An aspartate on an exposed strand, with tyrosines and phenylalanines nearby, is the landmark of this site on a phage protein. The binder is a nanobody, numbered sequentially along its chain rather than by an antibody scheme. All structures and effects on binding here are computed, not measured.

Target: MKIKLLTDGGYKALEGIKFPVVVDGFEYDGLEHCVGVMGSELLRIGAEDEFMYDAADLSFLVGEECEIVDE

Starting nanobody: QVQLQESGGGLVQAGGSLRLSCAASGQTFSIISMGWFRQAPGKEREFVALINWIDGSTYYADSVQGRFTISRDNAETTVYLQMNSLKPEDTAVYYCAASRSRSAVLESHYLYWGQGTQVTVSS

The two are predicted to dock like this:
Amino acid sequence: MKIKLLTDGGYKALEGIKFPVVVDGFEYDGLEHCVGVMGSELLRIGAEDEFMYDAADLSFLVGEECEIVDE
Amino acid sequence: QVQLQESGGGLVQAGGSLRLSCAASGQTFSIISMGWFRQAPGKEREFVALINWIDGSTYYADSVQGRFTISRDNAETTVYLQMNSLKPEDTAVYYCAASRSRSAVLESHYLYWGQGTQVTVSS
């Protein structure tokens, strides 16, 4: 699914990125208020902590930090 | 915007047990996992245990496997570390931490930190 990131979510690794930016994301099972973005996708858009996010994900609050984008 | 408060630290004899608690407040619905780290004098801070907030799965450092148990309160955003069969080598400041990532064994995966609670294990 496509996620429009609106802010850096408070993550230091994302501070240099210009927002908004559209990324590939996913939903967490049983969690309605957050969506996840894989570390590899964050590195693609310019996140600075490549070793931290190689296999990890970061969550973003829907409404405050991101929007889900229709196809 | 998440605050973590540790409690339960103290002095205990070797072979004894201690239970640490960590209460989270603020925007706690954004937490994906919580964990414990510890730092002994003169050493780097090390991972102890984590619990995934979504599915309840747990992971432990080899040095504590079988002796420590991480758990959570289903009704509250509170995490516990039950420490059994304590050794002098377990003496450290124990830190509670919270992450917005599912897989969070590295310090850099943790966004929120408590102030630490001292655990001292005497011989």
């Amino acid at each position: 699914m496509k996620i429009k990131l609106l802010t850096d979510g408070g993550y230091k690794a994302l501070e240099g990125i210009k927002f908004p930016v559209v990324v590939d994301g996913f939903e967490y099972d049983g969690l309605e208020h957050c969506v996840g973005v894989m570390g590899s996708e964050l590195l693609r858009i310019g996140a600075e902590d490549e070793f931290m996010y190689d296999a990890a994900d970061l969550s973003f609050l829907v409404g405050e930090e991101c929007e889900i984008v229709d196809e | 915007q998440v605050q973590l408060q540790e409690s339960g630290g103290g002095l205990v004899q070797a072979g004894g047990s201690l239970r640490l608690s960590c209460a989270a407040s603020g925007q706690t619905f954004s937490i994906i996992s919580m964990g414990w780290f510890r730092q002994a004098p003169g050493k780097e801070r090390e991972f102890v245990a984590l619990i995934n907030w979504i599915d309840g799965s747990t992971y432990y450092a080899d040095s504590v496997q079988g002796r420590f148990t991480i758990s959570r309160d289903n009704a509250e955003t509170t995490v516990y570390l039950q420490m059994n069969s304590l050794k002098p080598e377990d003496t450290a400041v124990y830190y509670c931490a919270a992450s917005r990532s599912r897989s969070a064994v590295l310090e850099s995966h943790y966004l929120y930190w408590g102030q630490g609670t001292q655990v001292t294990v005497s011989s």

At the start, the binder's CDR3 runs along the target strand that carries Asp57 and Ser59. Binder Arg100 hydrogen-bonds to target Gly9, Tyr11 and Ser59 and forms a salt bridge with Glu65, while binder Ser101 and Arg102 engage Asp57. CDR1 and CDR2 meet target Tyr28, Leu31, His33 and Leu61. Every mutation below is in the binder.

## Round 1

The I54V/S101K/S103Q variant is predicted to lose affinity. It has no reliable pose, so its contacts are unknown. In the starting design, Ile54 in CDR2 rests on target Leu31, Ser101 in CDR3 hydrogen-bonds to the target's Asp57 backbone, and Ser103 only grazes Ala56. Longer side chains may crowd this stretch of CDR3.

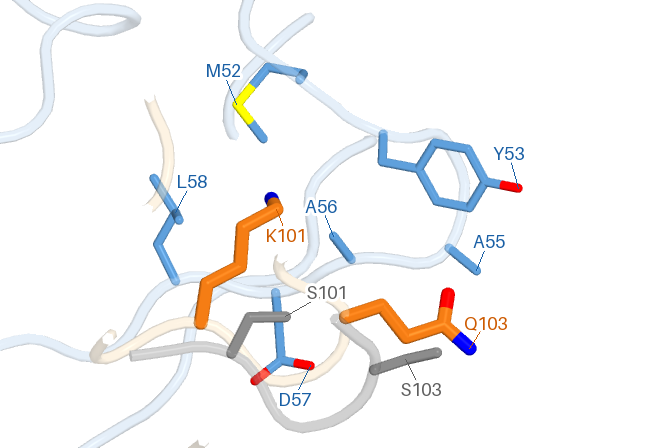
S101K and S103Q near target Ala56 and Asp57, with old side chains in gray, new ones in orange and target residues in blue. In every panel, a dashed line is a polar contact in that particular model; the text counts only contacts that most of the models share.

## Round 2

Predicted affinity following S30L/S103H/H109L turns out higher. The old residues hardly reach the target. Now Leu30 in CDR1 lies against target Leu61, and in CDR3 His103 meets target Ala55 and Leu109 meets Phe51. Turning glancing contacts into nonpolar packing probably helps, though the credit is shared. This becomes the running best.

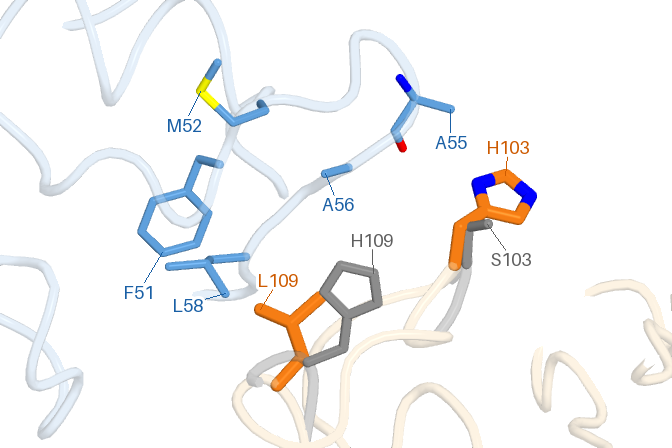
H109L and S103H beside target Phe51, Met52, Ala55 and Ala56.

## Round 3

Following L30Y/I54F/R102P, the binder is expected to bind much more weakly, and no dependable pose emerges. In the running best, Arg102 lies against target Phe26 and Tyr28 and holds Asp57 through a salt bridge and a backbone hydrogen bond. Proline has neither the charge nor an amide hydrogen. The new rings may also fit poorly where Leu30 meets target Leu61 and Ile54 meets Tyr28 and Leu31.

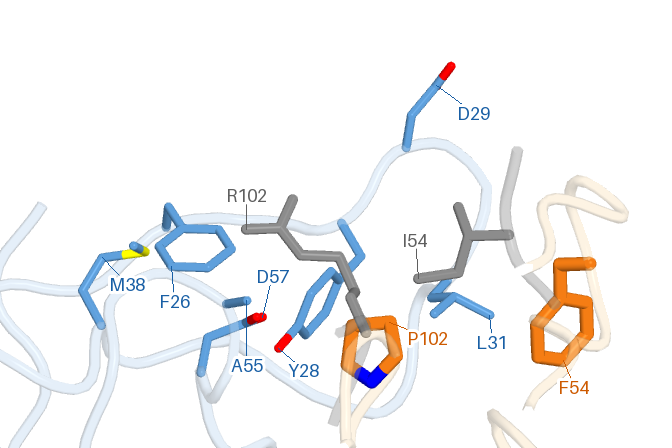
R102P and I54F with target Phe26, Tyr28, Leu31 and Asp57.

## Round 4

With F29E/S101T/L109R, modelled binding deteriorates sharply versus the running best. The complex cannot be placed with confidence. Charges replace two hydrophobic residues, Phe29 in CDR1 against target His33 and Leu61, and Leu109 against target Phe51, which plausibly costs packing. Threonine also adds a branch where Ser101 bonds to the target backbone.

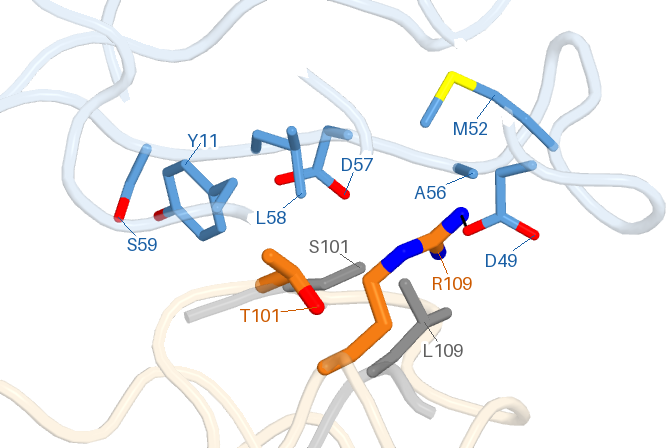
L109R and S101T near target Met52, Ala56 and Asp57.

## Round 5

The S101I/R102N variant suffers a large predicted loss of affinity and lacks a trustworthy pose. Both positions face target Asp57. Isoleucine removes the hydroxyl of Ser101, and asparagine offers neither the charge of Arg102 nor its reach toward target Phe26 and Tyr28. Either could be responsible.

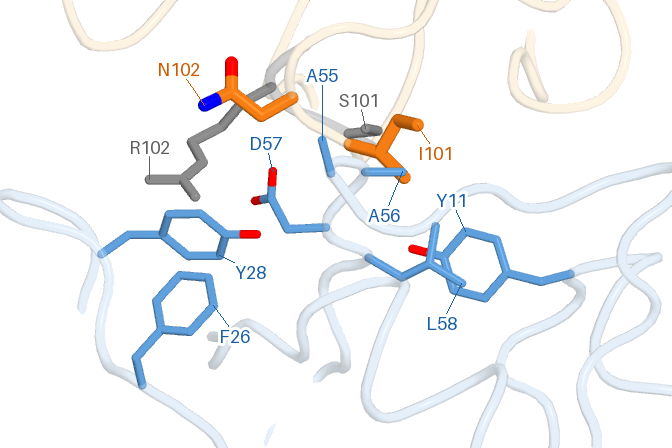
R102N and S101I around target Tyr28, Asp57 and Leu58.

## Round 6

Computed affinity following F29T/I54M turns out lower. Thr29 keeps the backbone hydrogen bond to target His33 but loses the ring's packing against His33 and Leu61. Met54 touches target Tyr28 and Leu31 just as isoleucine does. The missing phenyl ring is thus the likelier cause, although it is not tested alone.

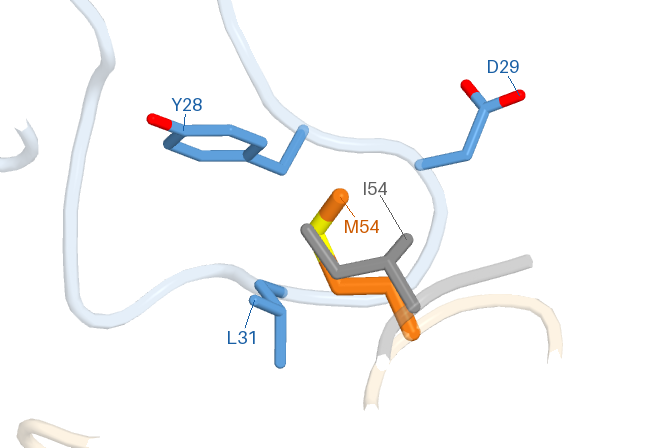
I54M beside target Tyr28, Asp29 and Leu31.

## Round 7

Following L106R/S108I, the binder is predicted to bind more strongly. In CDR3, Ser108 has no lasting contact, whereas Ile108 reaches target Phe51, and Arg106 takes over the leucine's place against Tyr53. Target Tyr53 also gains a backbone hydrogen bond from binder His103 and packing from Leu109. The loop appears to settle more closely around these aromatics. Both mutations join the running best.

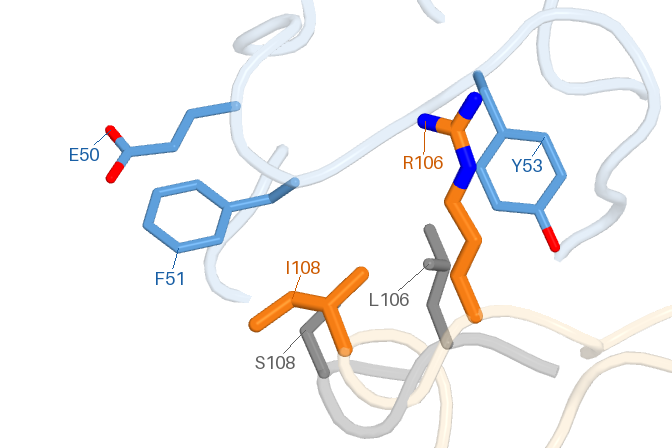
L106R and S108I with target Glu50, Phe51 and Tyr53.

## Round 8

With R100E/S101G, expected binding falls far below the running best, and the pose is uncertain. Glutamate puts a negative charge where Arg100 pairs with target Glu65, and it cannot supply arginine's hydrogen bond donors. Glycine removes the Ser101 side chain, which by now both touches and hydrogen-bonds to target Asp57.

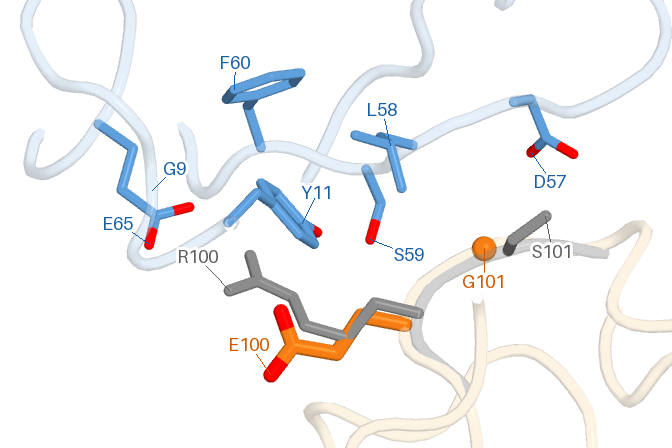
R100E and S101G, laid onto the earlier design's pose, with target Tyr11, Asp57, Ser59 and Glu65.

## Round 9

The F29L/R100G/V105T variant is computed to lose much of its affinity, with no convincing pose. Glycine strips away the side chain that links binder position 100 to target Gly9, Tyr11 and Glu65, probably the main damage. Phe29 also gives up its ring at target His33 and Leu61. Val105 in CDR3 bonds to target Tyr53 through its backbone, which threonine could in principle preserve.

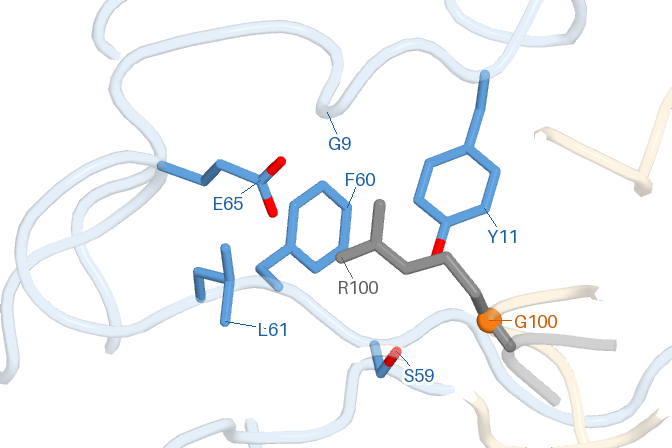
R100G near target Gly9, Tyr11, Ser59 and Glu65.

## Round 10

Predicted affinity following R102F/V105F/L111I turns out higher. Phe102 keeps the backbone hydrogen bond to target Asp57 and lies against Tyr28, giving up the salt bridge and the packing with Phe26 and Asp57. Phe105 retains the backbone bond to target Tyr53, and Ile111 at the end of CDR3 still touches target Tyr11. Binder Ile108 gains contact with Tyr53, while Ser101 loses its bond to the Asp57 side chain.

The salt bridge at position 102 therefore looks dispensable, perhaps because an aromatic ring suits the neighbouring tyrosine. All three mutations carry forward.

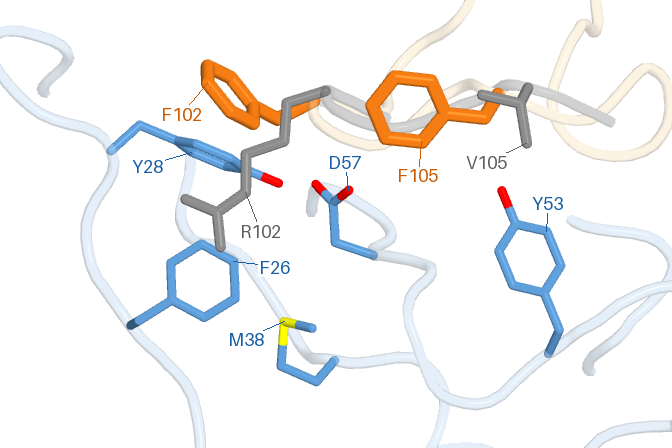
R102F and V105F with target Phe26, Tyr28, Tyr53 and Asp57.

## Round 11

Following S101G/R106Y/I108Y, the binder is modelled to bind far more weakly. The new tyrosines keep their predecessors' partners, target Tyr53 for position 106 and both Phe51 and Tyr53 for 108. Gly101, however, loses the bond to the target's Asp57 backbone, and binder Phe102 leaves Tyr28. A new hydrogen bond from His103 to the target's Ala55 backbone does not compensate. The glycine may loosen the loop.

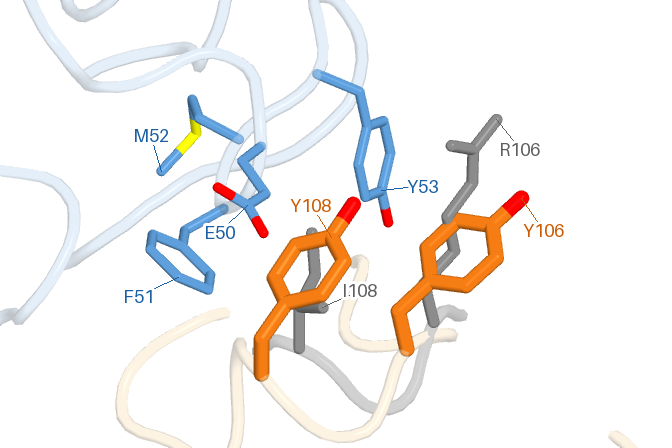
I108Y and R106Y beside target Phe51 and Tyr53.

## Round 12

With H103I/R106K, predicted binding drops steeply versus the running best. His103 touches target Met38, hydrogen-bonds to Asp57 through its side chain, and makes backbone bonds to Tyr53 and Asp57. Ile103 retains only the backbone bond to Asp57, and binder Phe102 again leaves target Tyr28. Lys106 still meets target Tyr53, so losing the polar ring seems the larger problem.

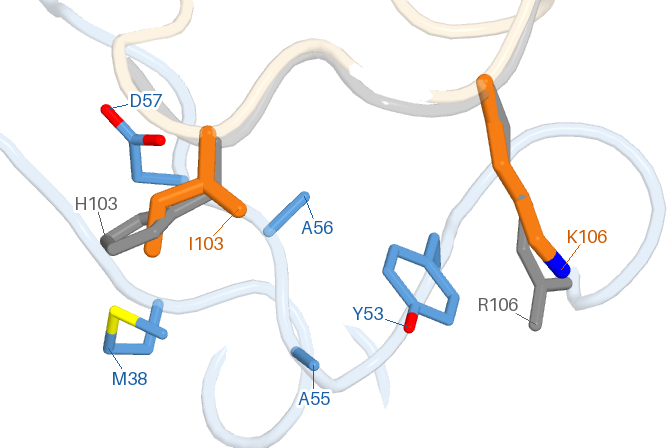
H103I and R106K with target Met38, Tyr53 and Asp57.

## Round 13

The F29L/S101T/L109N variant is expected to lose affinity by a wide margin. Leu29 keeps its backbone bond to target His33 but shifts its packing there from Leu61. Thr101 presses against target Asp57 and Leu58 without serine's hydrogen bond, so a hydroxyl alone seems insufficient. Asn109 trades packing against target Tyr53 and Ala56 for a hydrogen bond to Tyr53, possibly a poor exchange on this hydrophobic patch.

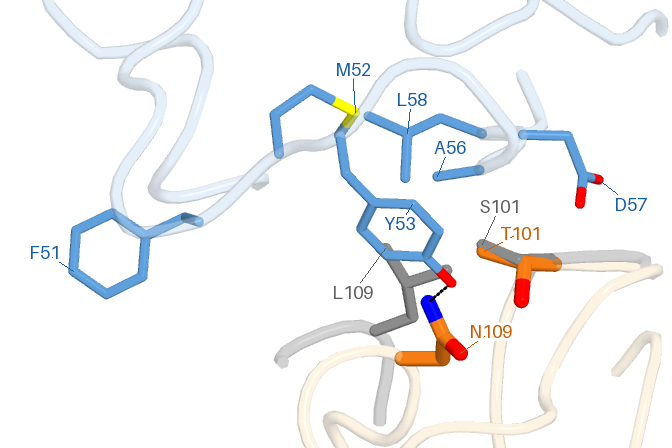
L109N and S101T near target Tyr53, Ala56, Asp57 and Leu58.

## Round 14

Modelled affinity following F29W/S101R turns out much lower, and the binder finds no secure placement. Both side chains grow, one where Phe29 meets target His33 and Leu61, the other where Ser101 sits against Asp57. Arginine might seem a natural partner for that aspartate, but serine bonds to its backbone at close range, and there may be little room.

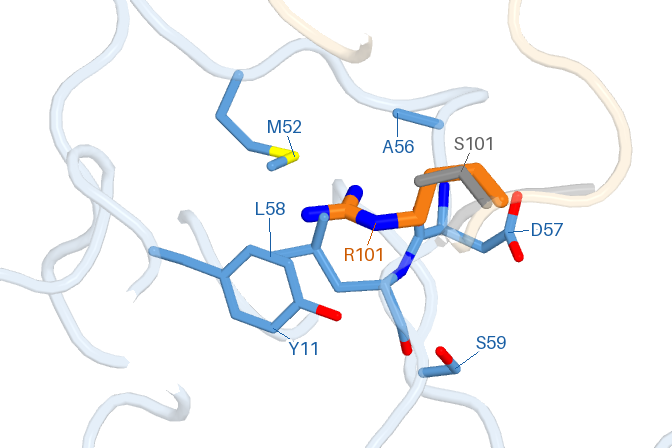
S101R, laid onto the earlier design's pose, with target Asp57, Leu58 and Ser59.

## Round 15

Following S101G/F102M/R106S, the binder is computed to bind more weakly. Met102 preserves the contact with target Tyr28 and the backbone bond to Asp57. Gly101 loses its hydrogen bond and only skims the target, Ser106 scarcely reaches target Phe51 and Tyr53, and binder Ile108 loses Tyr53. The two shortened side chains are the more obvious suspects.

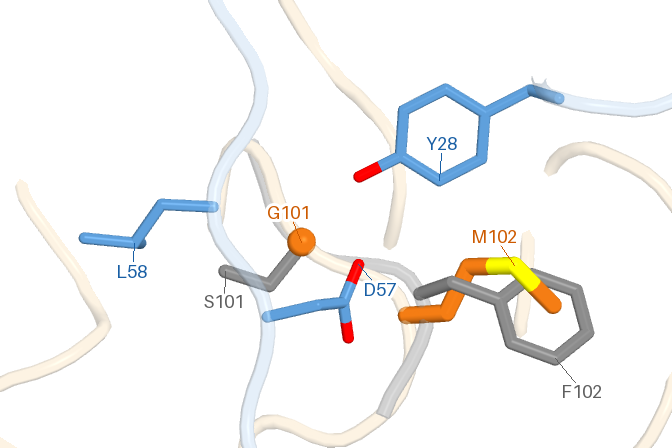
F102M and S101G beside target Tyr28, Asp57 and Leu58.

## Round 16

With H103S/F105V/R106L, predicted binding deteriorates greatly versus the running best. Ser103 keeps just the backbone bond to target Asp57, Val105 loses its bond to Tyr53, and Leu106 still touches Tyr53. Binder Ile32 and Phe102 both part from target Tyr28, although Ser101 regains a bond to Asp57. Since valine and leucine occupied these positions in earlier running bests, suspicion falls mainly on the loss of His103.

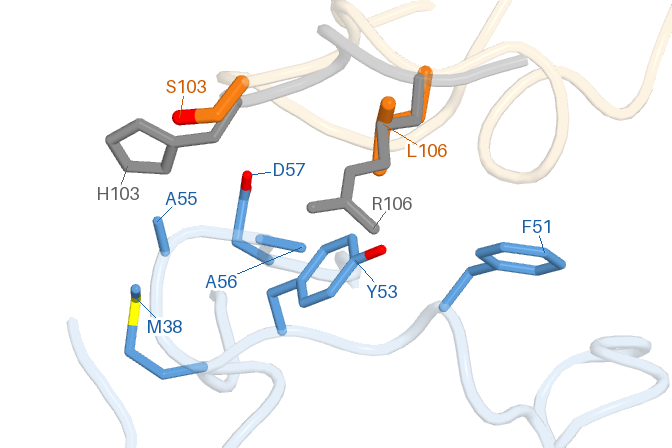
H103S and R106L with target Met38, Tyr53 and Asp57.

## Round 17

The L30F/R100Q/I108T variant shows a large computed loss of affinity and has no credible pose. Glutamine can hydrogen-bond but cannot replace the salt bridge between Arg100 and target Glu65. Threonine makes position 108 more polar beside target Phe51 and Tyr53, and Phe30 adds bulk where leucine meets target Leu61. Their separate effects are unresolved.

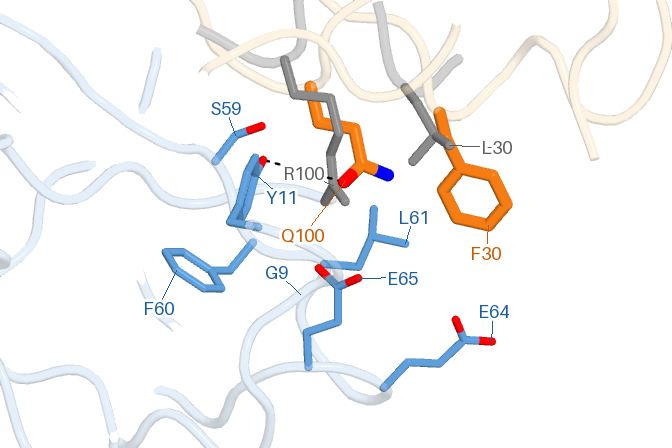
R100Q and L30F with target Tyr11, Ser59, Leu61 and Glu65.

## What the predictions favor

The best design overall comes from round 10 and carries S30L/R102F/S103H/V105F/L106R/S108I/H109L/L111I. It has a confidently modelled interface and is predicted to bind far better than the start.

Final nanobody: QVQLQESGGGLVQAGGSLRLSCAASGQTFLIISMGWFRQAPGKEREFVALINWIDGSTYYADSVQGRFTISRDNAETTVYLQMNSLKPEDTAVYYCAASRSFHAFREILYIYWGQGTQVTVSS

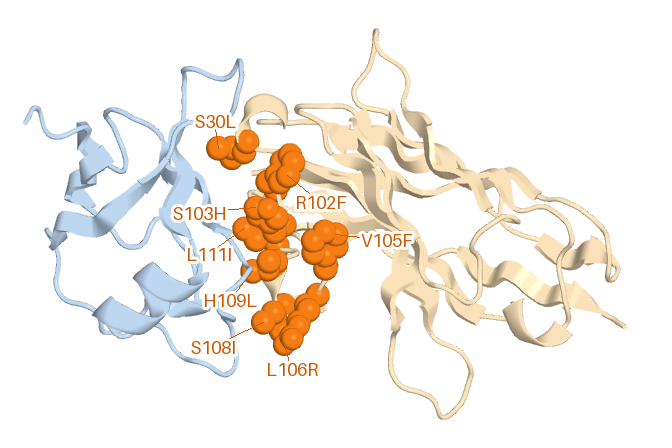
The final complex, with the target in pale blue, the binder in pale orange and side chains that differ from the start as orange spheres.

Because mutations always come in groups, each preference is an inference. The predictions favor a polar core in CDR3 along the target's Asp57–Ser59 strand. Binder position 100 wants arginine for target Gly9, Tyr11, Ser59 and Glu65. Position 101 wants a small serine that bonds to the Asp57 backbone, and 103 a histidine that reaches Met38 and Asp57. Position 102 wants an intact backbone amide and a sizeable side chain beside target Tyr28, with phenylalanine in the best design.

Around that core, the models favor packing. Binder Phe29 and Leu30 cover target Leu61, Ile32 meets Tyr28, Ile54 meets Tyr28 and Leu31, and Ile111 meets Tyr11. The target's Phe51–Tyr53 patch suits hydrophobic Ile108 and Leu109, together with the long side chain of Arg106 and a backbone bond from Phe105.

The predictions argue against replacing binder Arg100, Ser101 or His103, putting proline or asparagine at 102, exchanging Phe29, or placing polar residues at 108 and 109.